Biochemist: The target is the bacterial cold shock protein ScoF, and the binder is a 63-residue minibinder.

Target: MTGDDEPEPGTHEVWVPNRPYKETQFMAQGTVKWFNSEKGFGFIAQDGGPDVFVHYSSIDTQGFRTLEENQRVEFNITQGNKGPQAEQVRPI

Starting design: MKKKKKKKSIIIQIAFEILRILVSIYLRLRKARKKGDDVEEEIEIISKLINIVGDFVIEELDD

Predicted starting complex, target first:
Amino acid sequence: MTGDDEPEPGTHEVWVPNRPYKETQFMAQGTVKWFNSEKGFGFIAQDGGPDVFVHYSSIDTQGFRTLEENQRVEFNITQGNKGPQAEQVRPI
Amino acid sequence: MKKKKKKKSIIIQIAFEILRILVSIYLRLRKARKKGDDVEEEIEIISKLINIVGDFVIEELDD
Repeated sequence: MTGDDEPEPGTHEVWVPNRPYKETQFMAQGTVKWFNSEKGFGFIAQDGGPDVFVHYSSIDTQGFRTLEENQRVEFNITQGNKGPQAEQVRPI
Repeated sequence: MKKKKKKKSIIIQIAFEILRILVSIYLRLRKARKKGDDVEEEIEIISKLINIVGDFVIEELDD
């Protein structure tokens, strides 16, 4: 039994920042509500918050930059000059 | 955001909300169709509106 309960690097199930809490962005989780792969945009139903727009360029790729409906995702929400958007969207 | 386009930023935010509502309607219509309702024309109309508003939003984001 270890006294430290820190996860190893690269563990996607546990988010552990090296800072106490938020910078100018925050990590959120949600479910892909709808995504149009031809147009490259969609919406994520955020857990405990409003739906958030996502552009395909903000998908953290491991190959295809697309999302499927009902796919669980993790993402950052930025308050850009054009409004709130999801960034660094990745499947969980 | 382009500073000289204050109205453009507000318009984009409104377009996001419209698009979100249209998508919500579209998904409700899809569920109704699966339950046997005859909503093919409604789905087509909403899909076209989503495309129009979506194209506007994407163009404004890239520009």

How does the design sit?

Structural biologist: Its two helices cover an aromatic patch on the target's strands, made of W34, F41, F43 and F53. The first helix supplies F16, L19, R20, V23, Y26 and L27, and the second I50, V57, I58 and L61. Around the edge, binder R30 and D55 form salt bridges with target E69 and K39, while binder S9, I12 and E60 meet the target loop holding N81 and K82. Every structure and outcome here is computed rather than measured, with each effect reflecting how a prediction model rates the interface.

Biochemist: What does L19I+D55S+D62L do?

Structural biologist: L19 rests on target F41 and F43, D55 pairs with target K39, and D62 has no lasting contact. The variant ranks far worse, with no reliable placement on the target. Reshaping a central side chain or removing the salt bridge could be responsible, but the replacements cannot be separated.

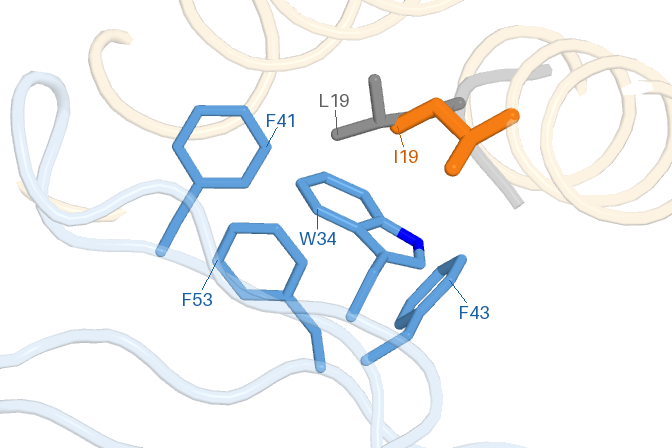
L19I beside target W34, F41, F43 and F53, with the old side chain in gray, the new one in orange and target residues in blue. In every panel, a dashed line is a polar contact in that particular model; the text goes by what most predictions agree on, which may be fewer bonds.

Biochemist: And M1P?

Structural biologist: M1, at the binder's tip, makes no regular contact with the target. The ranking is essentially unchanged. Proline makes none either, which probably explains the indifference, and the starting design remains the current lead.

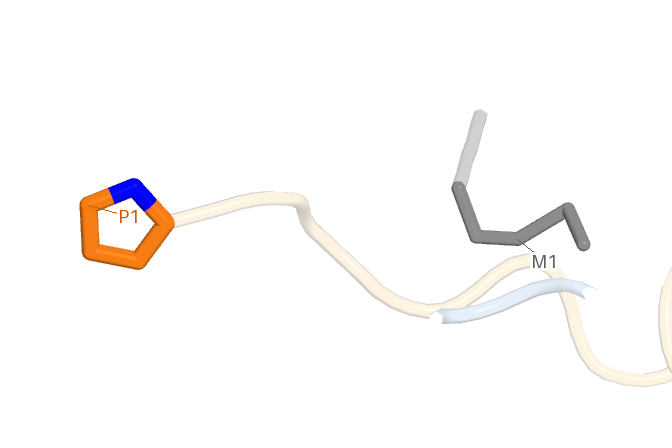
M1P, with the old binder laid onto the new pose and no target residue near enough to draw.

Biochemist: What about L27K?

Structural biologist: L27 lies against target K33 and W34. The replacement is a predicted loss. Lysine stays against K33 and hydrogen-bonds to its backbone, but leaves W34. That bond seemingly cannot make up for hydrophobic contact with the tryptophan, and the neighboring positive charges may also repel.

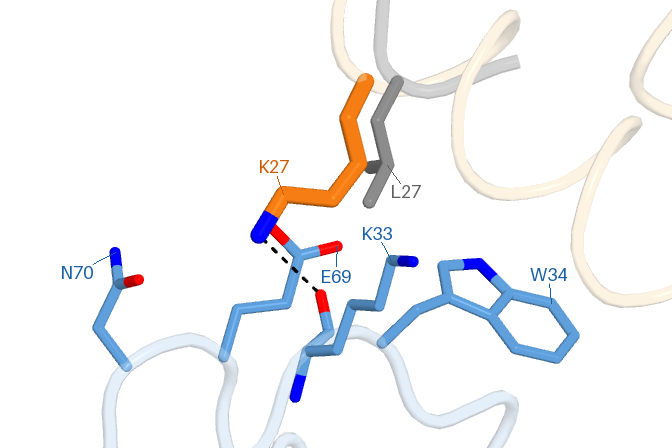
L27K with target K33, W34, E69 and N70.

Biochemist: How does M1F+L27H fare?

Structural biologist: Again, M1 is free of the target and L27 touches its K33 and W34. This pair ranks far worse and yields no trustworthy pose. I suspect histidine, a polar ring standing in for leucine, though the phenylalanine cannot be cleared.

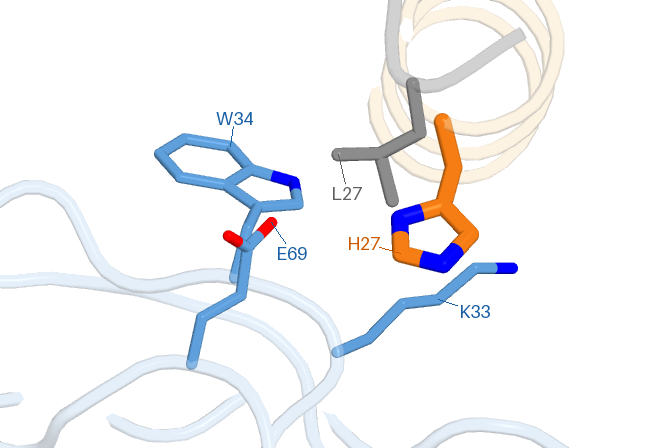
L27H with target K33, W34 and E69.

Biochemist: What happens with Y26H+E60N+D62N?

Structural biologist: Y26 leans on target W34, E60 hydrogen-bonds through its backbone to target K82, and D62 has no fixed partner. The combination is predicted to be tolerated, without displacing the current lead. H26 only grazes W34, N60 keeps the backbone bond, and N62 brushes K82. Binder Q13 and I58 also gain contact with target K82 and H55, respectively, so small gains and losses may cancel.

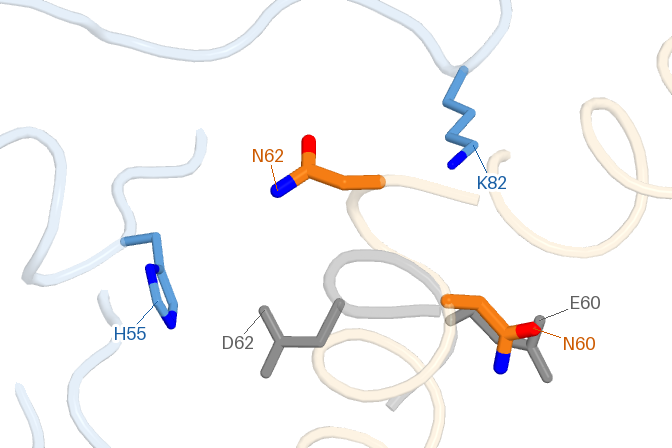
E60N and D62N with target H55 and K82.

Biochemist: And I12W+L19K+L27M?

Structural biologist: On the target, I12 touches K82, L19 covers F41 and F43, and L27 meets K33 and W34. The result is a large predicted loss, with no dependable binding arrangement. Burying a charge against the phenylalanines is a plausible cause, but either accompanying replacement could contribute.

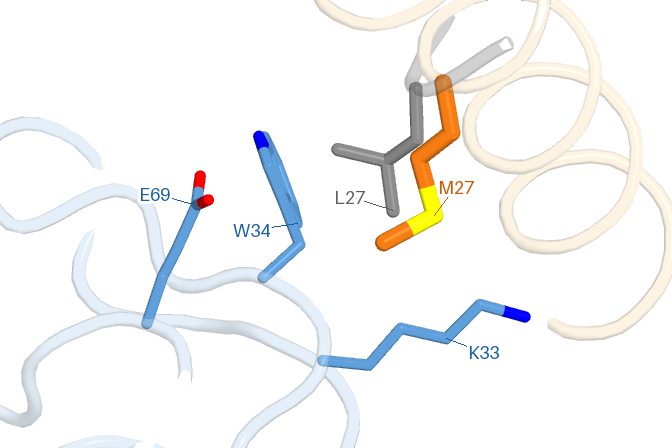
L27M near target K33, W34 and E69, with the variant laid onto the earlier design's pose.

Biochemist: What comes of K2P+F16K?

Structural biologist: K2 has no consistent contact, while F16 sits against target F53 and Q85. This variant ranks better and becomes the current lead. P2 stays clear of the target. K16 still lies on F53 and adds hydrogen bonds to the backbone of target K82 and P84, while binder Q13 gains contact with target G83. Lysine plausibly fits because its hydrocarbon stem can cover the ring while its amino group reaches backbone oxygens, although the proline's share is unknown.

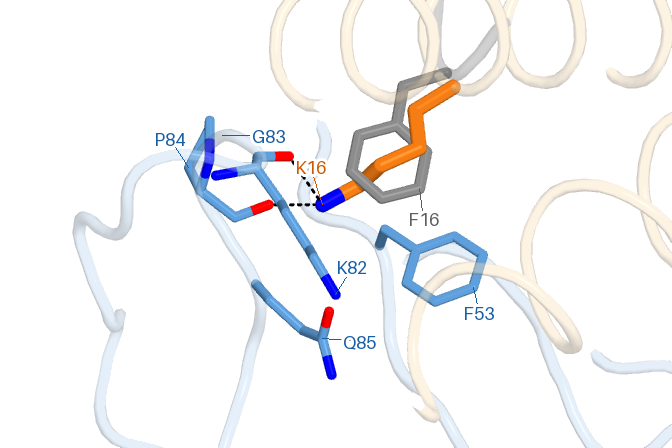
F16K with target F53, K82, G83, P84 and Q85.

Biochemist: How about V23T+L27V?

Structural biologist: V23 nestles against target W34 and F43, and L27 against K33 and W34. Together the replacements are predicted to be damaging. T23 retains both partners, but V27 reaches only K33. As with lysine at 27, losing W34 accompanies the decline, though threonine's hydroxyl beside the aromatic rings may cost something too.

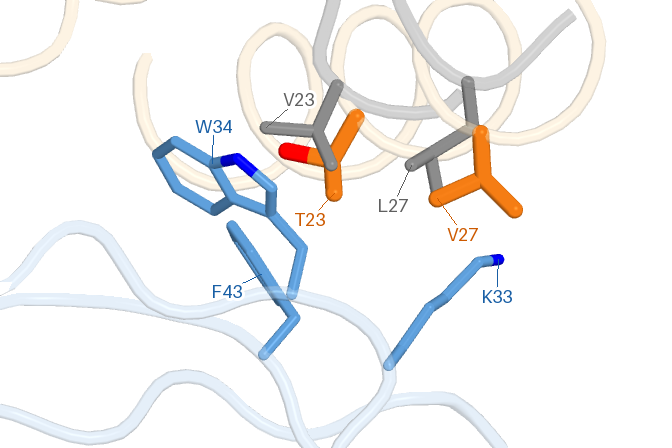
V23T and L27V with target K33, W34 and F43.

Biochemist: And V23F+Y26M?

Structural biologist: Both original residues touch target W34, and V23 also touches F43. The variant ranks much worse. F23 keeps its partners and spreads to target F41 and G42, and M26 still meets W34, but binder L27 loses hold of that tryptophan. The larger ring may wedge the helix away, so a broader footprint need not mean a better fit.

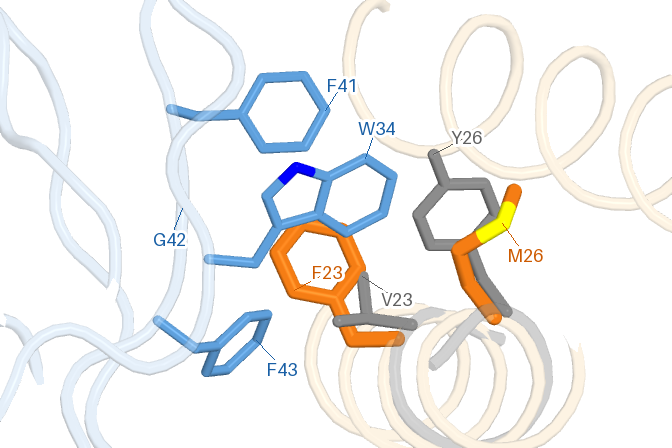
V23F and Y26M with target W34, F41, G42 and F43.

Biochemist: What does L19I+L61R give?

Structural biologist: L19 covers target F41 and F43, and L61 rests on target F53. The predicted loss is large. I19 keeps the same partners, whereas R61 abandons F53 to hydrogen-bond with target H55 and S57. Binder S9 also loses its bond to target N81, and binder R20 its contact with target D51. Uncovering F53 may matter, but L19I appears in an earlier large loss too, so it remains suspect.

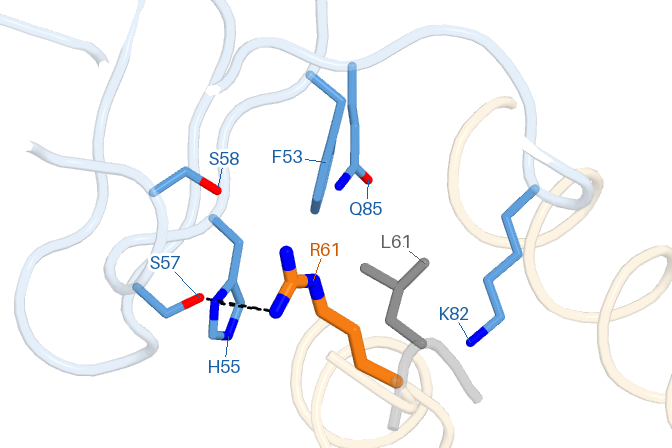
L61R with target F53, H55, S57, S58, K82 and Q85.

Biochemist: What about Q13Y+I58Y?

Structural biologist: In the current lead, Q13 hydrogen-bonds to the backbone of target N81 and lies along K82 and G83. I58 touches target F41 and H55. This pair ranks worse. Y13 loses the bond and only skims the loop, while Y58 keeps H55 but leaves F41. Either tyrosine may be too bulky to follow the surface as its predecessor does.

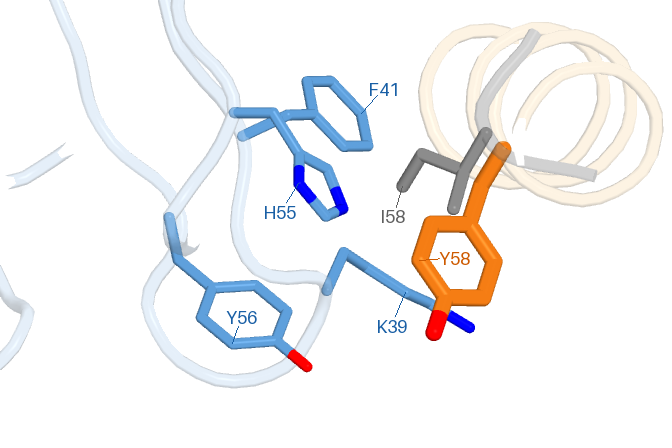
I58Y with target K39, F41, H55 and Y56.

Biochemist: And R20N+E60K+D63Y?

Structural biologist: R20 lies against target F43 and D51, E60 has its backbone bond to target K82, and D63 hardly reaches that lysine. This is a predicted gain, and the variant takes over as the current lead. N20 keeps both partners and adds hydrogen bonds to target K33 and D51. K60 preserves the backbone bond, and Y63 lies against target H55 and hydrogen-bonds to it. A short amide, able to donate and accept hydrogen bonds, seems well suited between the oppositely charged K33 and D51, but no single replacement can take the credit.

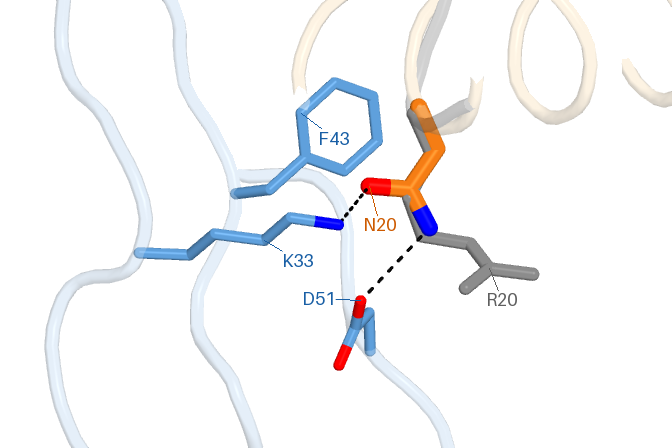
R20N with target K33, F43 and D51, with the old binder laid onto the new pose.

Biochemist: What does Y63Q do?

Structural biologist: Y63 is the terminal residue that now touches and hydrogen-bonds to target H55. Replacing it is predicted to be advantageous, so the current lead now carries Q63. The glutamine gives up H55 and merely brushes target K82. The contacts do not explain the gain, though they suggest that the tyrosine's grip on H55 is dispensable.

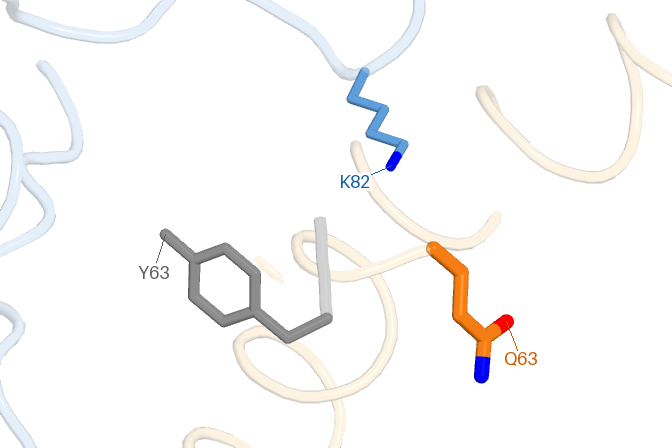
Y63Q near target K82, with the old binder laid onto the new pose.

Biochemist: How does V57I+I58Q+L61V fare?

Structural biologist: V57 and L61 share target F53, I58 rests on target F41, and the backbone of L61 bonds to target K82. The variant ranks far worse, and no convincing pose emerges. Adding a polar group while resizing its neighbors probably disrupts the second helix's hydrophobic face, though the individual effects are unresolved.

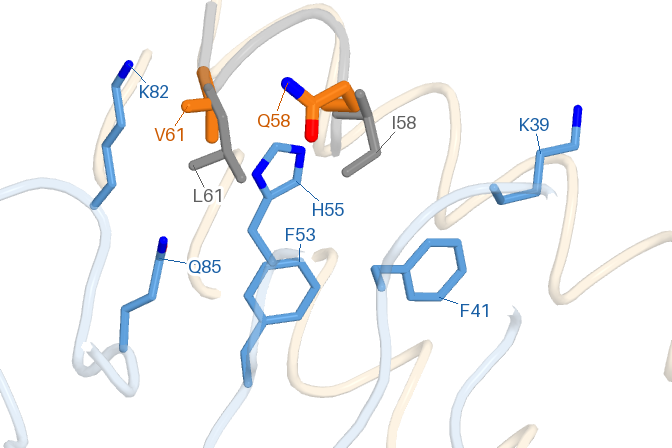
I58Q and L61V near target K39, F41, F53, H55, K82 and Q85, with the variant laid onto the earlier design's pose.

Biochemist: And M1P+S9K?

Structural biologist: M1 still has no regular partner, while S9 touches target N81 and hydrogen-bonds to its backbone. The prediction is a loss. P1 stays unengaged, K9 touches N81 without the bond, and binder Q13 slips off target K82. Since M1P alone is neutral in the starting design, the likelier cause is losing serine's short hydrogen bond to the loop.

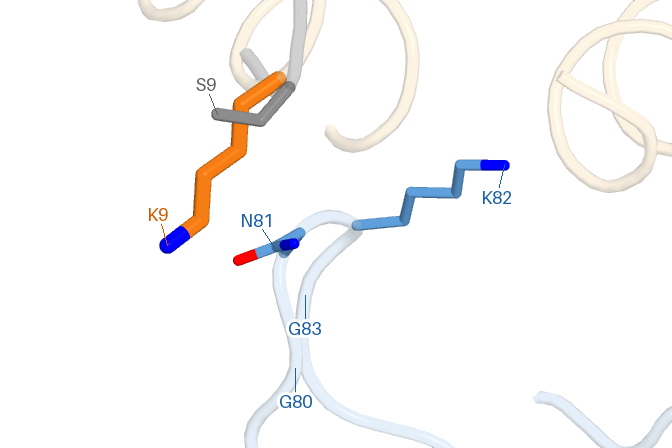
S9K with target G80, N81, K82 and G83.

Biochemist: What happens with V23F+R30S+L61W?

Structural biologist: On the target, V23 contacts W34 and F43, R30 pairs with E69, and L61 meets F53 and K82. These replacements are predicted to be severely damaging. F23 trades F43 for K33, S30 loses the salt bridge, and W61 keeps its partners while extending to H55 and Q85. Binder Y26 and L27 both come off W34. That echoes the earlier V23F variant and suggests crowding at 23, although the other changes may add to it.

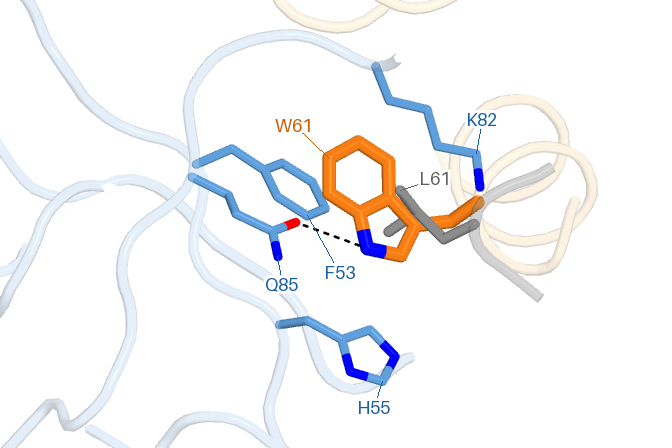
L61W with target F53, H55, K82 and Q85.

Biochemist: What about I58L?

Structural biologist: I58 sits on target F41. The swap is predicted to be tolerated, with no real change in rank, and is not carried forward. Leucine keeps F41 and also touches target K39. A similarly sized aliphatic side chain apparently does the same job.

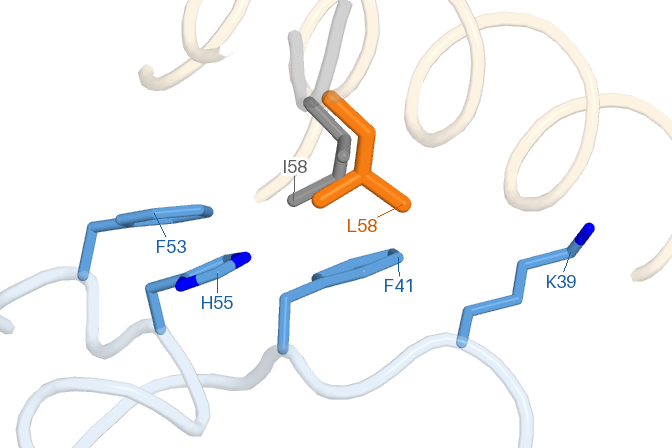
I58L with target K39, F41, F53 and H55.

Biochemist: And V23M+N51Q+I58L?

Structural biologist: V23 touches target W34 and F43, binder N51 lies against target K39, and I58 against target F41. This combination ranks far worse. M23 keeps W34 but loses F43, Q51 stays on K39, and L58 again touches K39 and F41. Binder Q13 loses contact with target K82. With I58L neutral alone, suspicion falls mainly on the longer side chain at 23, though N51Q is not excluded.

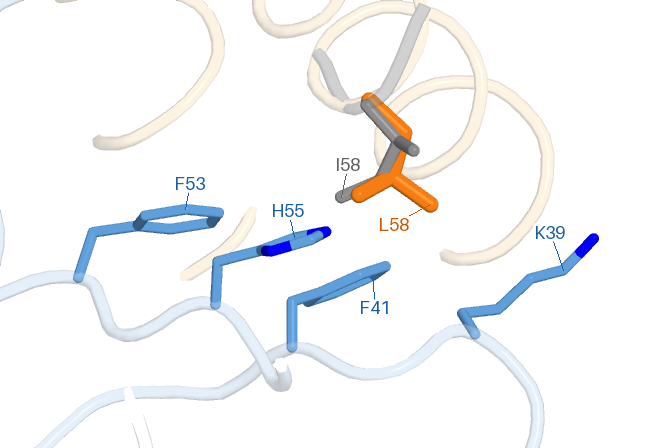
I58L with target K39, F41, F53 and H55.

Biochemist: Which design is best overall?

Structural biologist: The current lead, which differs from the start by K2P+F16K+R20N+E60K+D63Q. It ranks far better than the starting design, and its interface is predicted with confidence.

Final design: MPKKKKKKSIIIQIAKEILNILVSIYLRLRKARKKGDDVEEEIEIISKLINIVGDFVIEKLDQ

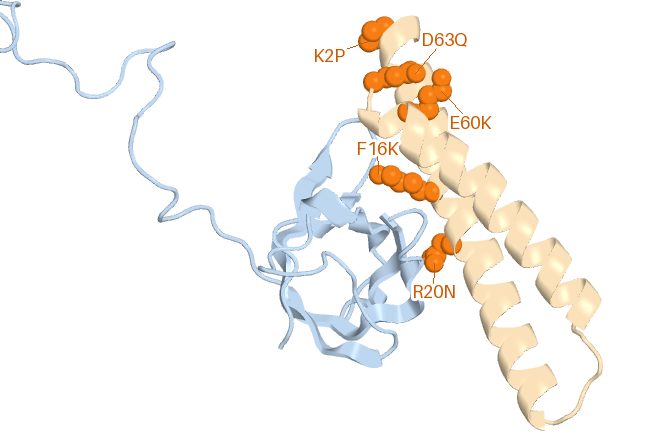
The whole final complex, with the target in pale blue, the binder in pale orange and the side chains that differ from the start as orange spheres.

Biochemist: So what does this target want from a binder?

Structural biologist: The predictions favor closely fitting aliphatic side chains over its aromatic patch: L19 on F41 and F43, a small valine at 23 on W34 and F43, L27 reaching W34, isoleucine or leucine at 58 on F41, and V57 and L61 on F53. Binder Y26 and I50 complete the cover of W34.

At the rim, they favor polar groups of the right reach. Binder K16 lies across target F53 and bonds to K82 and Q85, binder N20 bridges target K33 and D51, and binder S9 and Q13 hold the N81 to G83 loop. The salt bridges from binder R30 and D55 to target E69 and K39 persist in the best design. Position 60 bonds through its backbone and seems permissive, while glutamine outranks tyrosine at 63.

The predictions argue against enlarging 23, pulling 27 off W34, putting charged or polar groups at 19, 58 or 61, and placing lysine at 9 or tyrosine at 13 or 58. Most of these lessons come from combined replacements, so they are tentative for any one position. Across the variants, keeping the aromatic patch snugly covered appears to matter more than reaching additional target residues.